Reshaping a minibinder against RnfH

The target is RnfH, a small protein from bacteria of the order Burkholderiales.

The target sequence used here: MAQADMVRISVCYARPDSVFLKEFDVLQGTTIAAAIVSSGVQQVCPEIDPSTMRVGIYGKLKTPDTVVRTGDRVEIYRALTADPKLARRRRVQKTRESGTREGQKWLRGGA

The site spans strands, loops and a helix of RnfH. The strands place C12, A14 and V19 near the charged R73 and E75, while the loops supply Y58, G59 and Y77. The helix is rich in arginine, including R88 and R91.

The starting binder, a helical design of 64 residues: MTEREIYERFKKIAEEHGISREDFELINNLASEEYVYNGLDEKEYIEYFIKLLKEFKEEEEEEQ

The predicted pose of the binder on its target:
């Protein structure tokens, strides 16, 4: 009866110039902290410090011992030192250096 | 609205504006950080997301 007690979640962490997003299954009763470990995000983004990071679900701050449910989007928030304007500035400069621009991402629709 | 419903609304708005999935997730997390750190109410949260979306779009337009 308790067989296949998996819940499907996602873990999201945004850097100034990129984002980690992974959707995967965890056992029922898994905490946010354990889900983050299972996601492998710390291997890709080693600046994440589990002892100081803030976490949430859909924009609401949660404790790391909060149990996740199917459909939860677990979010890892950066330290307050992140500057989103700096991240946008670097992307604009990179785009200009890579050549001619035709249309915006809005016009491409990601097809 | 629930927080999940707000997320889905933001995703739809970004898709309608041609924002890539990667840029949407960045914008959404930036807005969520502001919401969390500054104690915004729901209306202020939505307004801030729209502000960020417009700023990202305006920077792309400046490349013309």
């Amino acid at each position: 009866m308790a067989q296949a007690d998996m819940v499907r979640i996602s873990v999201c962490y945004a850097r100034p110039d990129s984002v980690f997003l992974k959707e995967f299954d965890v056992l029922q009763g898994t905490t946010i902290a354990a889900a983050i470990v299972s996601s492998g995000v710390q291997q890709v983004c080693p600046e994440i410090d589990p002892s100081t990071m803030r976490v949430g679900i859909y924009g609401k701050l949660k404790t790391p011992d909060t149990v996740v449910r199917t459909g939860d989007r677990v979010e890892i928030y950066r330290a307050l030192t992140a500057d989103p304007k700096l991240a946008r500035r670097r992307r604009v400069q990179k785009t200009r250096e890579s050549g001619t621009r035709e249309g915006q991402k809005w016009l491409r629709g990601g097809a | 609205m629930t927080e999940r419903e707000i997320y889905e609304r933001f995703k739809k708005i970004a898709e309608e504006h041609g924002i890539s999935r990667e840029d949407f997730e960045l914008i959404n997390n930036l807005a969520s950080e502001e919401y969390v750190y500054n104690g915004l109410d729901e209306k202020e949260y939505i307004e801030y997301f729209i502000k960020l979306l417009k700023e990202f779009k305006e920077e792309e337009e400046e490349e013309q």

Its first helix lies against target Y58, its second crosses the strands and loops, and its third meets the target's helix. Each trial mutates the best design so far, called the incumbent, and is compared with it. All structures and binding changes here are computed predictions, not measurements.

Trial 1, N28Y+N29M, is predicted to bind more tightly than the starting design. Both positions lie in the second helix. Binder N28 only grazes target R73 and E75, whereas the tyrosine rests against R73 and hydrogen bonds to E75. At position 29, methionine gives up a hydrogen bond to target R73 but keeps A14 and also reaches C12, E75 and Y77. The larger side chains probably cover the strands better, though the binder shifts and neither mutation can take sole credit. Both are kept.

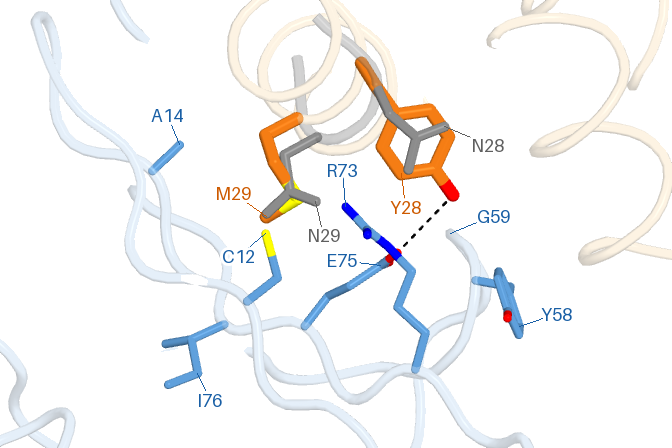
N28Y+N29M, with old side chains in gray, new ones in orange, and target residues including C12, A14, R73 and E75 in blue. Each close-up shows one of several predicted models, with close polar atoms joined by dashes; the text follows the consensus of the predictions, so the two can differ.

In trial 2, E3D is expected to leave affinity about the same. This first-helix residue touches target Y58 and K60 at either length, so the extra reach of glutamate seems unnecessary. The incumbent stays.

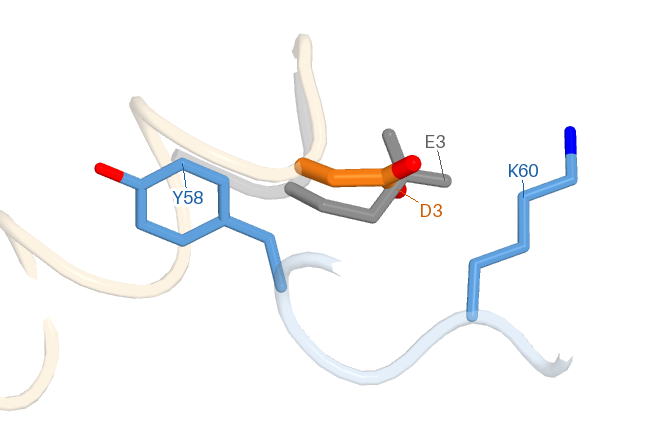
E3D beside target Y58 and K60.

Trial 3, G18E+Y37I, is computed to be neutral. Binder position 18, in a loop, has no lasting target contact before or after. In the second helix, Y37 lies against target R54, R78, A79 and L80, while isoleucine only skims that area. Binder V36 gains contact with target G59, but the contacts do not clearly explain why losing the ring costs so little. Neither mutation is kept.

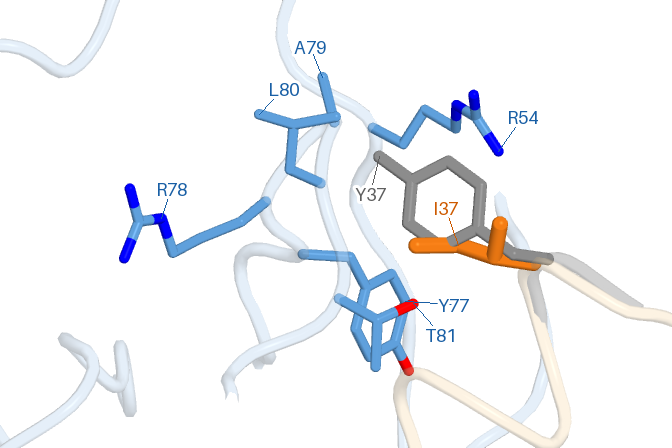
Y37I near target R54, R78, A79 and L80.

For E3R, trial 4, predicted binding is essentially unchanged. Arginine meets the same target Y58 and K60, and elsewhere binder E63 gains a salt bridge to target R88. Even beside a lysine, the sign of the charge at position 3 appears to matter little. The incumbent keeps E3.

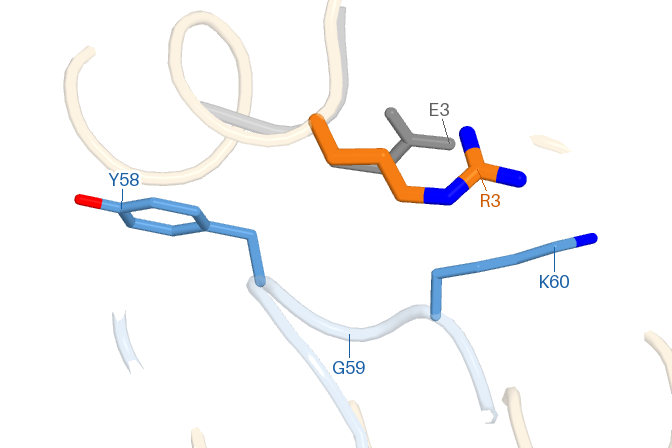
E3R with target Y58, G59 and K60.

Trial 5 makes Y7F in the first helix, with no appreciable change in expected affinity. Removing the hydroxyl removes a hydrogen bond to target R73, but the ring still sits against Y58 and R73, and binder Y28 gains a hydrogen bond to the backbone of target G59. The hydroxyl at position 7 looks dispensable, though the mutation is not adopted.

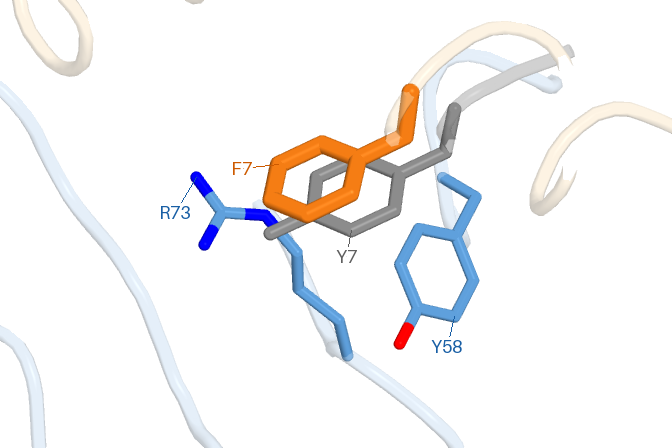
Y7F next to target Y58 and R73.

L30E, in trial 6, is expected to enhance affinity. The second-helix leucine hardly reaches target T81, while glutamate contacts P84 and forms a salt bridge with R88. An acid plausibly suits this positively charged helix better than a hydrophobic side chain with little to bury against. The binder also shifts, its Y37 hydrogen bonding to the backbone of target R78 and its F56 meeting target V92. L30E joins the incumbent.

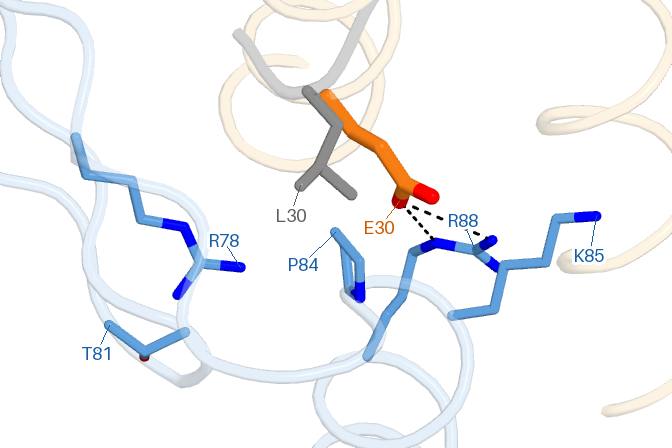
L30E near target T81, P84 and R88.

Trial 7, D23Y+E25V, is predicted to bind more weakly. Both second-helix acids have salt bridges in the incumbent, D23 with target R91 and E25 with target R73. The tyrosine finds no stable partner, and the valine retains only target V19. Binder Y7 also loses its hydrogen bond to target R73. Lost charge pairing is a likely cause, although the cost cannot be divided between the mutations. Both are dropped.

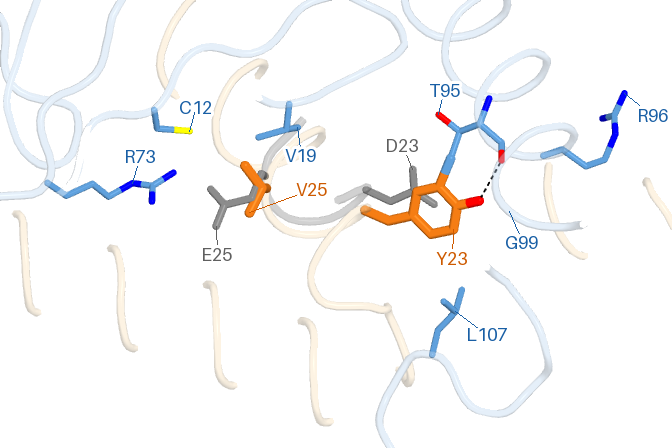
D23Y+E25V with target residues including V19, R73 and R96.

Trial 8 brings E33A+E63M and is computed to be strongly favorable. In the second helix, alanine keeps contact with target Y77 while giving up the glutamate's hydrogen bond to the R78 backbone. In the third, E63 only brushes target R96, whereas methionine lies against V92 and hydrogen bonds to R96 through its own backbone.

The binder also resettles: its S32 meets target Y77, and its V36 and Y37 gain hydrogen bonds with target R54. A small residue at 33 may let the helix sit closer, and methionine may give the far end a hydrophobic hold, but their shares are unknown. Both are carried forward.

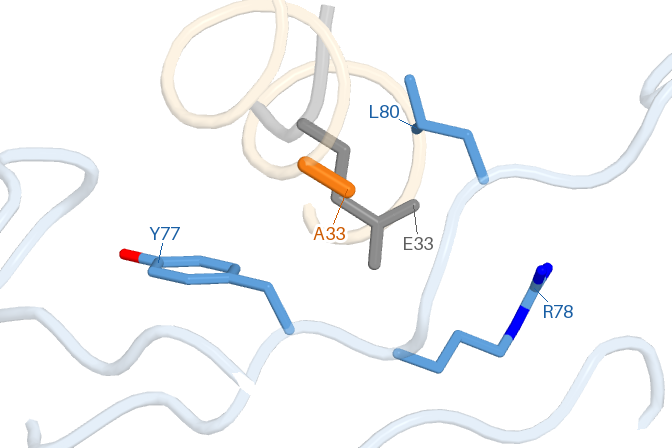
E33A beside target Y77, R78 and L80.

With Y28Q, trial 9, the design is predicted to bind far more weakly. The tyrosine lies against target R73 and E75 and hydrogen bonds to both E75 and the G59 backbone. Glutamine offers only a hydrogen bond to R73. A close approach of like charges, binder R21 and target R73, disappears, but that evidently does not compensate. A rigid ring with a polar tip seems much better suited to spanning strand and loop, and Y28 stays.

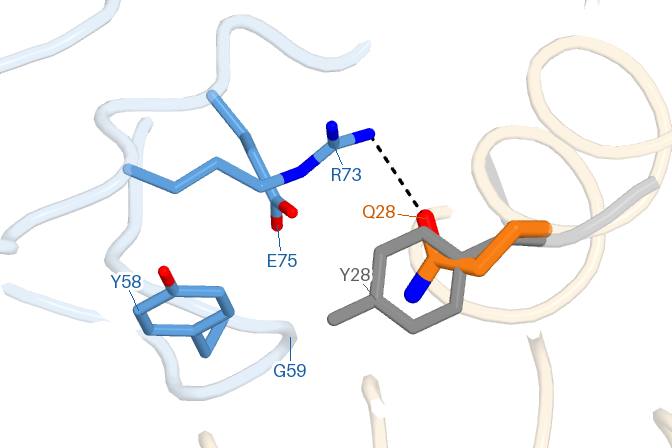
Y28Q among target Y58, G59, R73 and E75.

Trial 10, E34V, makes no real difference to computed binding. Valine at this second-helix position turns a glancing contact with target L80 into a fuller one. The hydrophobic pairing looks sensible but may be too peripheral to matter, and it is not kept.

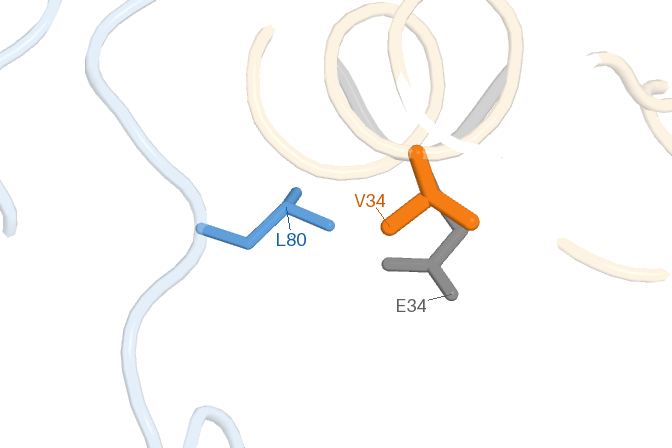
E34V next to target L80.

In trial 11, Y7D+V36F is expected to reduce affinity sharply. In the incumbent, Y7 touches target Y58 and R73, and V36 nestles among target R54, L61 and Y77. The mutant cannot be placed reliably on the target, so its contacts are unknown. Aspartate removes an aromatic surface and phenylalanine may overfill the valine's space, so either or both could be responsible. The pair is discarded.

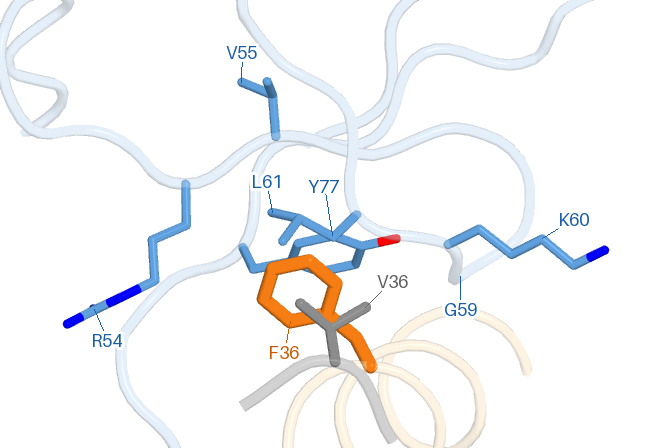
V36F with target residues including R54, L61 and Y77.

A33Y, trial 12, is computed to be strongly unfavorable. Where alanine sits against target Y77, tyrosine instead contacts R78 and A79 and hydrogen bonds to the A79 backbone. Meanwhile binder Y28 loses its hydrogen bond to target G59 and its packing against E75, and binder R4 loses a hydrogen bond to target Y58. Bulk here apparently buys local contacts at the expense of the wider fit. The incumbent keeps A33.

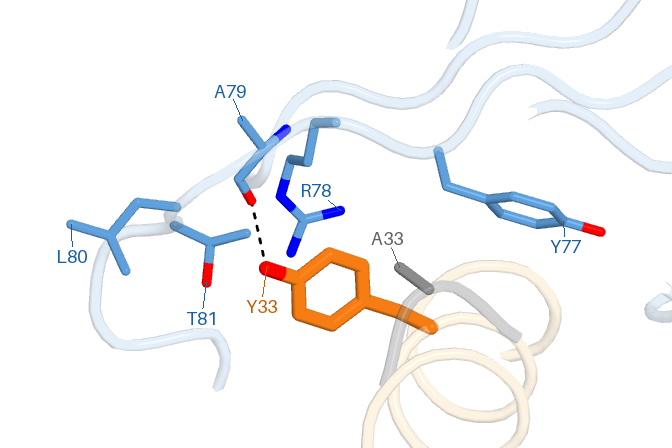
A33Y near target Y77, R78 and A79.

Trial 13, M29L+E62Y, is predicted to bind more weakly. Leucine preserves the methionine's contacts with target C12, A14 and E75 but misses Y77. In the third helix, E62 has a salt bridge to target R89, and tyrosine replaces it with nothing lasting. The binder shifts, and its E30 loses the salt bridge to target R88. Shorter reach and lost charge pairing could both contribute. Neither mutation is retained.

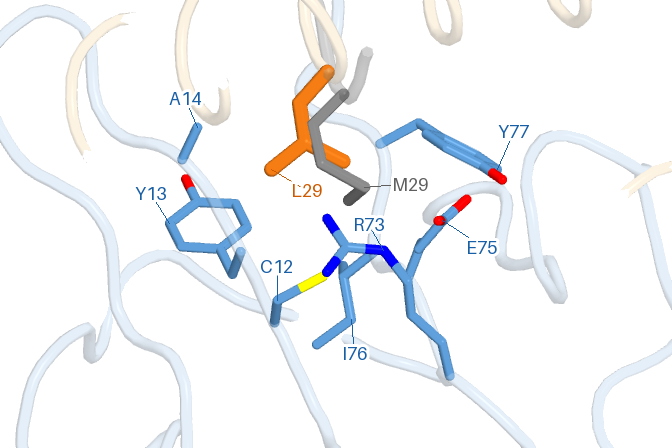
M29L among target C12, A14, E75 and Y77.

Trial 14 introduces G18D, and expected affinity holds steady. Neither glycine nor aspartate engages the target consistently, as with the earlier glutamate, which suggests that this binder loop lies outside the working interface. The incumbent is unchanged.

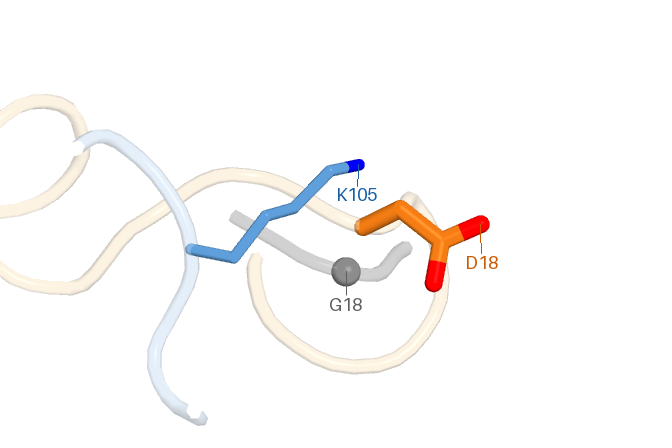
G18D shown with target K105.

Y28W+E59P, in trial 15, is expected to reduce affinity greatly. Tryptophan still hydrogen bonds to target E75 and touches Y58, but lacks the tyrosine's contacts with G59 and R73. Proline removes the salt bridge from binder E59 to target R88 and the contact with R89. Having no backbone amide hydrogen, it may also distort the third helix. The binder moves, its E30 switching from target R88 to R91. Either mutation could do the damage, and both are dropped.

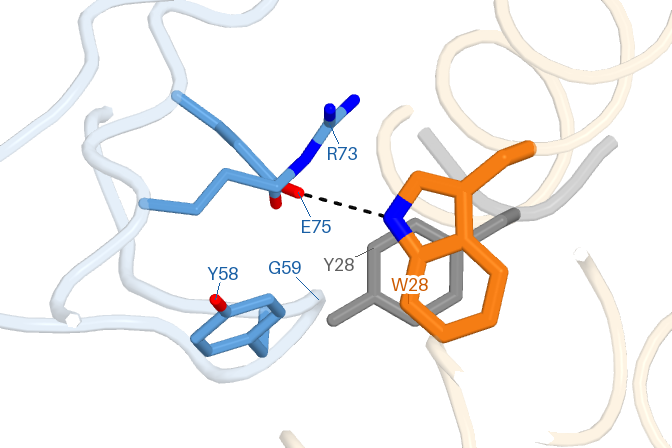
Y28W with target Y58, G59, R73 and E75.

Trial 16, M29E, is computed to be highly unfavorable. Glutamate keeps target A14 and forms a salt bridge with R78, but abandons C12, E75 and Y77. The binder shifts, and its L26 loses target D17 and S18. A carboxylate is probably a poor fit for a partly nonpolar patch beside the acidic E75, even with a new salt bridge on offer. M29 stays.

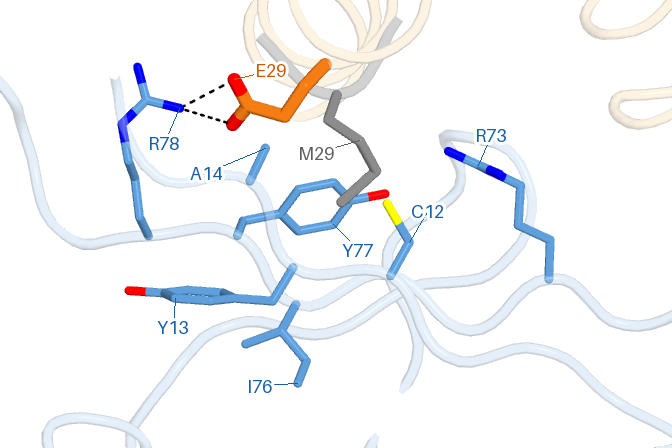
M29E near target C12, A14, Y77 and R78.

In trial 17, R4K+E34V is predicted to bind about as tightly as the incumbent. Lysine in the first helix still touches target Y58 but lacks the arginine's hydrogen bond to it, and valine again settles against target L80. Since E34V alone is neutral, that hydrogen bond seems to be worth little. Neither mutation is kept.

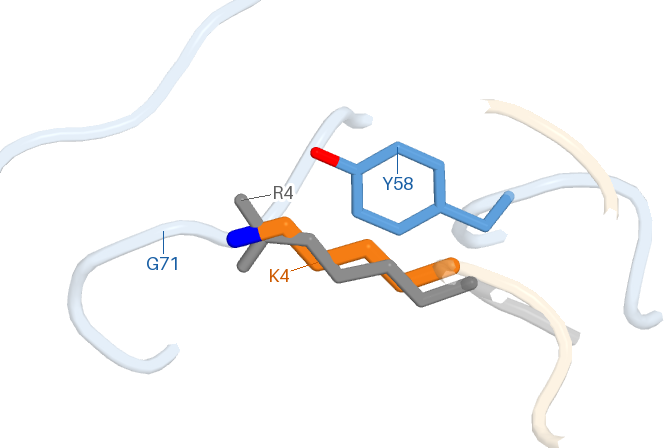
R4K beside target Y58 and G71.

R4F, trial 18, is computed to be neutral. Phenylalanine also contacts target Y58 without a hydrogen bond, while binder E59 loses touch with target R89. Position 4 appears to accept quite different side chains against this ring. The incumbent keeps R4.

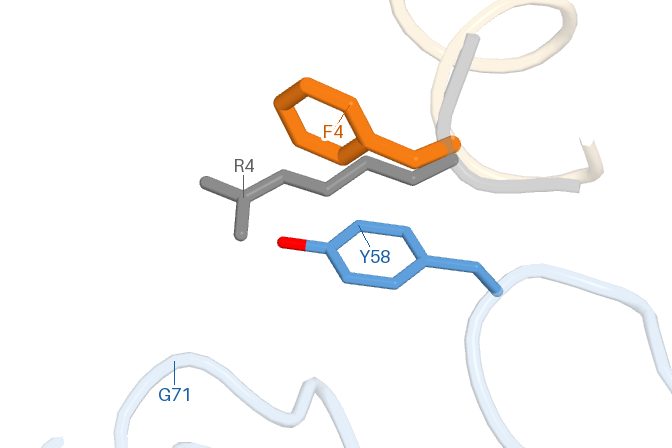
R4F beside target Y58 and G71.

Trial 19, Y35R, is predicted to bind more tightly. The second-helix tyrosine simply leans on target G59, whereas arginine hydrogen bonds to its backbone. Glycine leaves the backbone accessible, which plausibly suits a long, flexible hydrogen bond donor. The gain comes even though binder E3 loses a salt bridge to target K60 and binder Y28 loses packing against target E75. Y35R is kept.

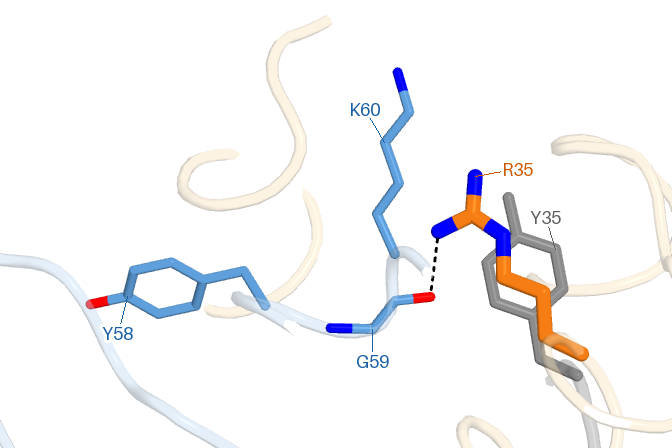
Y35R with target Y58, G59 and K60.

The best design overall carries N28Y+N29M+L30E+E33A+Y35R+E63M. It is predicted to bind far more tightly than the starting design, and its interface is modelled with confidence.

Its sequence: MTEREIYERFKKIAEEHGISREDFELIYMEASAERVYNGLDEKEYIEYFIKLLKEFKEEEEEMQ

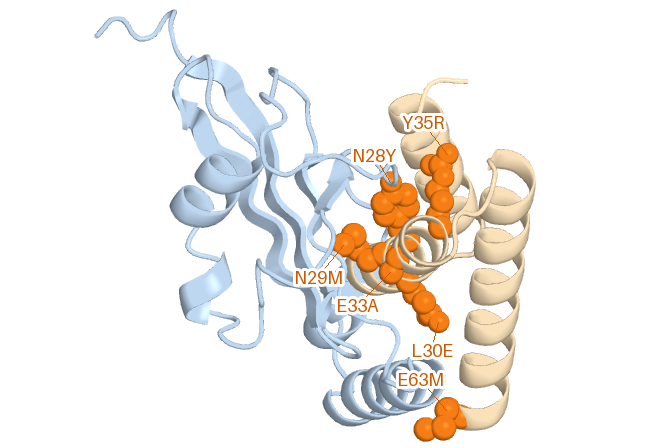
The whole final complex, with the target in pale blue, the binder in pale orange, and side chains that differ from the start as orange spheres.

Against RnfH, the predictions favor an interface built around the binder's second helix. They prefer tyrosine at 28, linking target G59, R73 and E75, and methionine at 29, reaching across target C12 and A14 to Y77. They also favor a small residue at 33 against target Y77 and arginine at 35 for the target's G59 backbone. Valine at 36, a ring at 7 and methionine at 63 belong to the favored design too, though their individual worth is not isolated.

Around that core, the predictions favor acids facing the target's arginines, most clearly binder E30 opposite target R88. Paired mutations suggest the same for binder positions 23, 25, 59 and 62. Positions 3, 4, 18 and 34 tolerate the substitutions tried. The changes to avoid, on these predictions, are replacing the tyrosine at 28, putting an acid at 29 and adding bulk at 33, along with, less certainly, a large ring at 36 or proline in the third helix.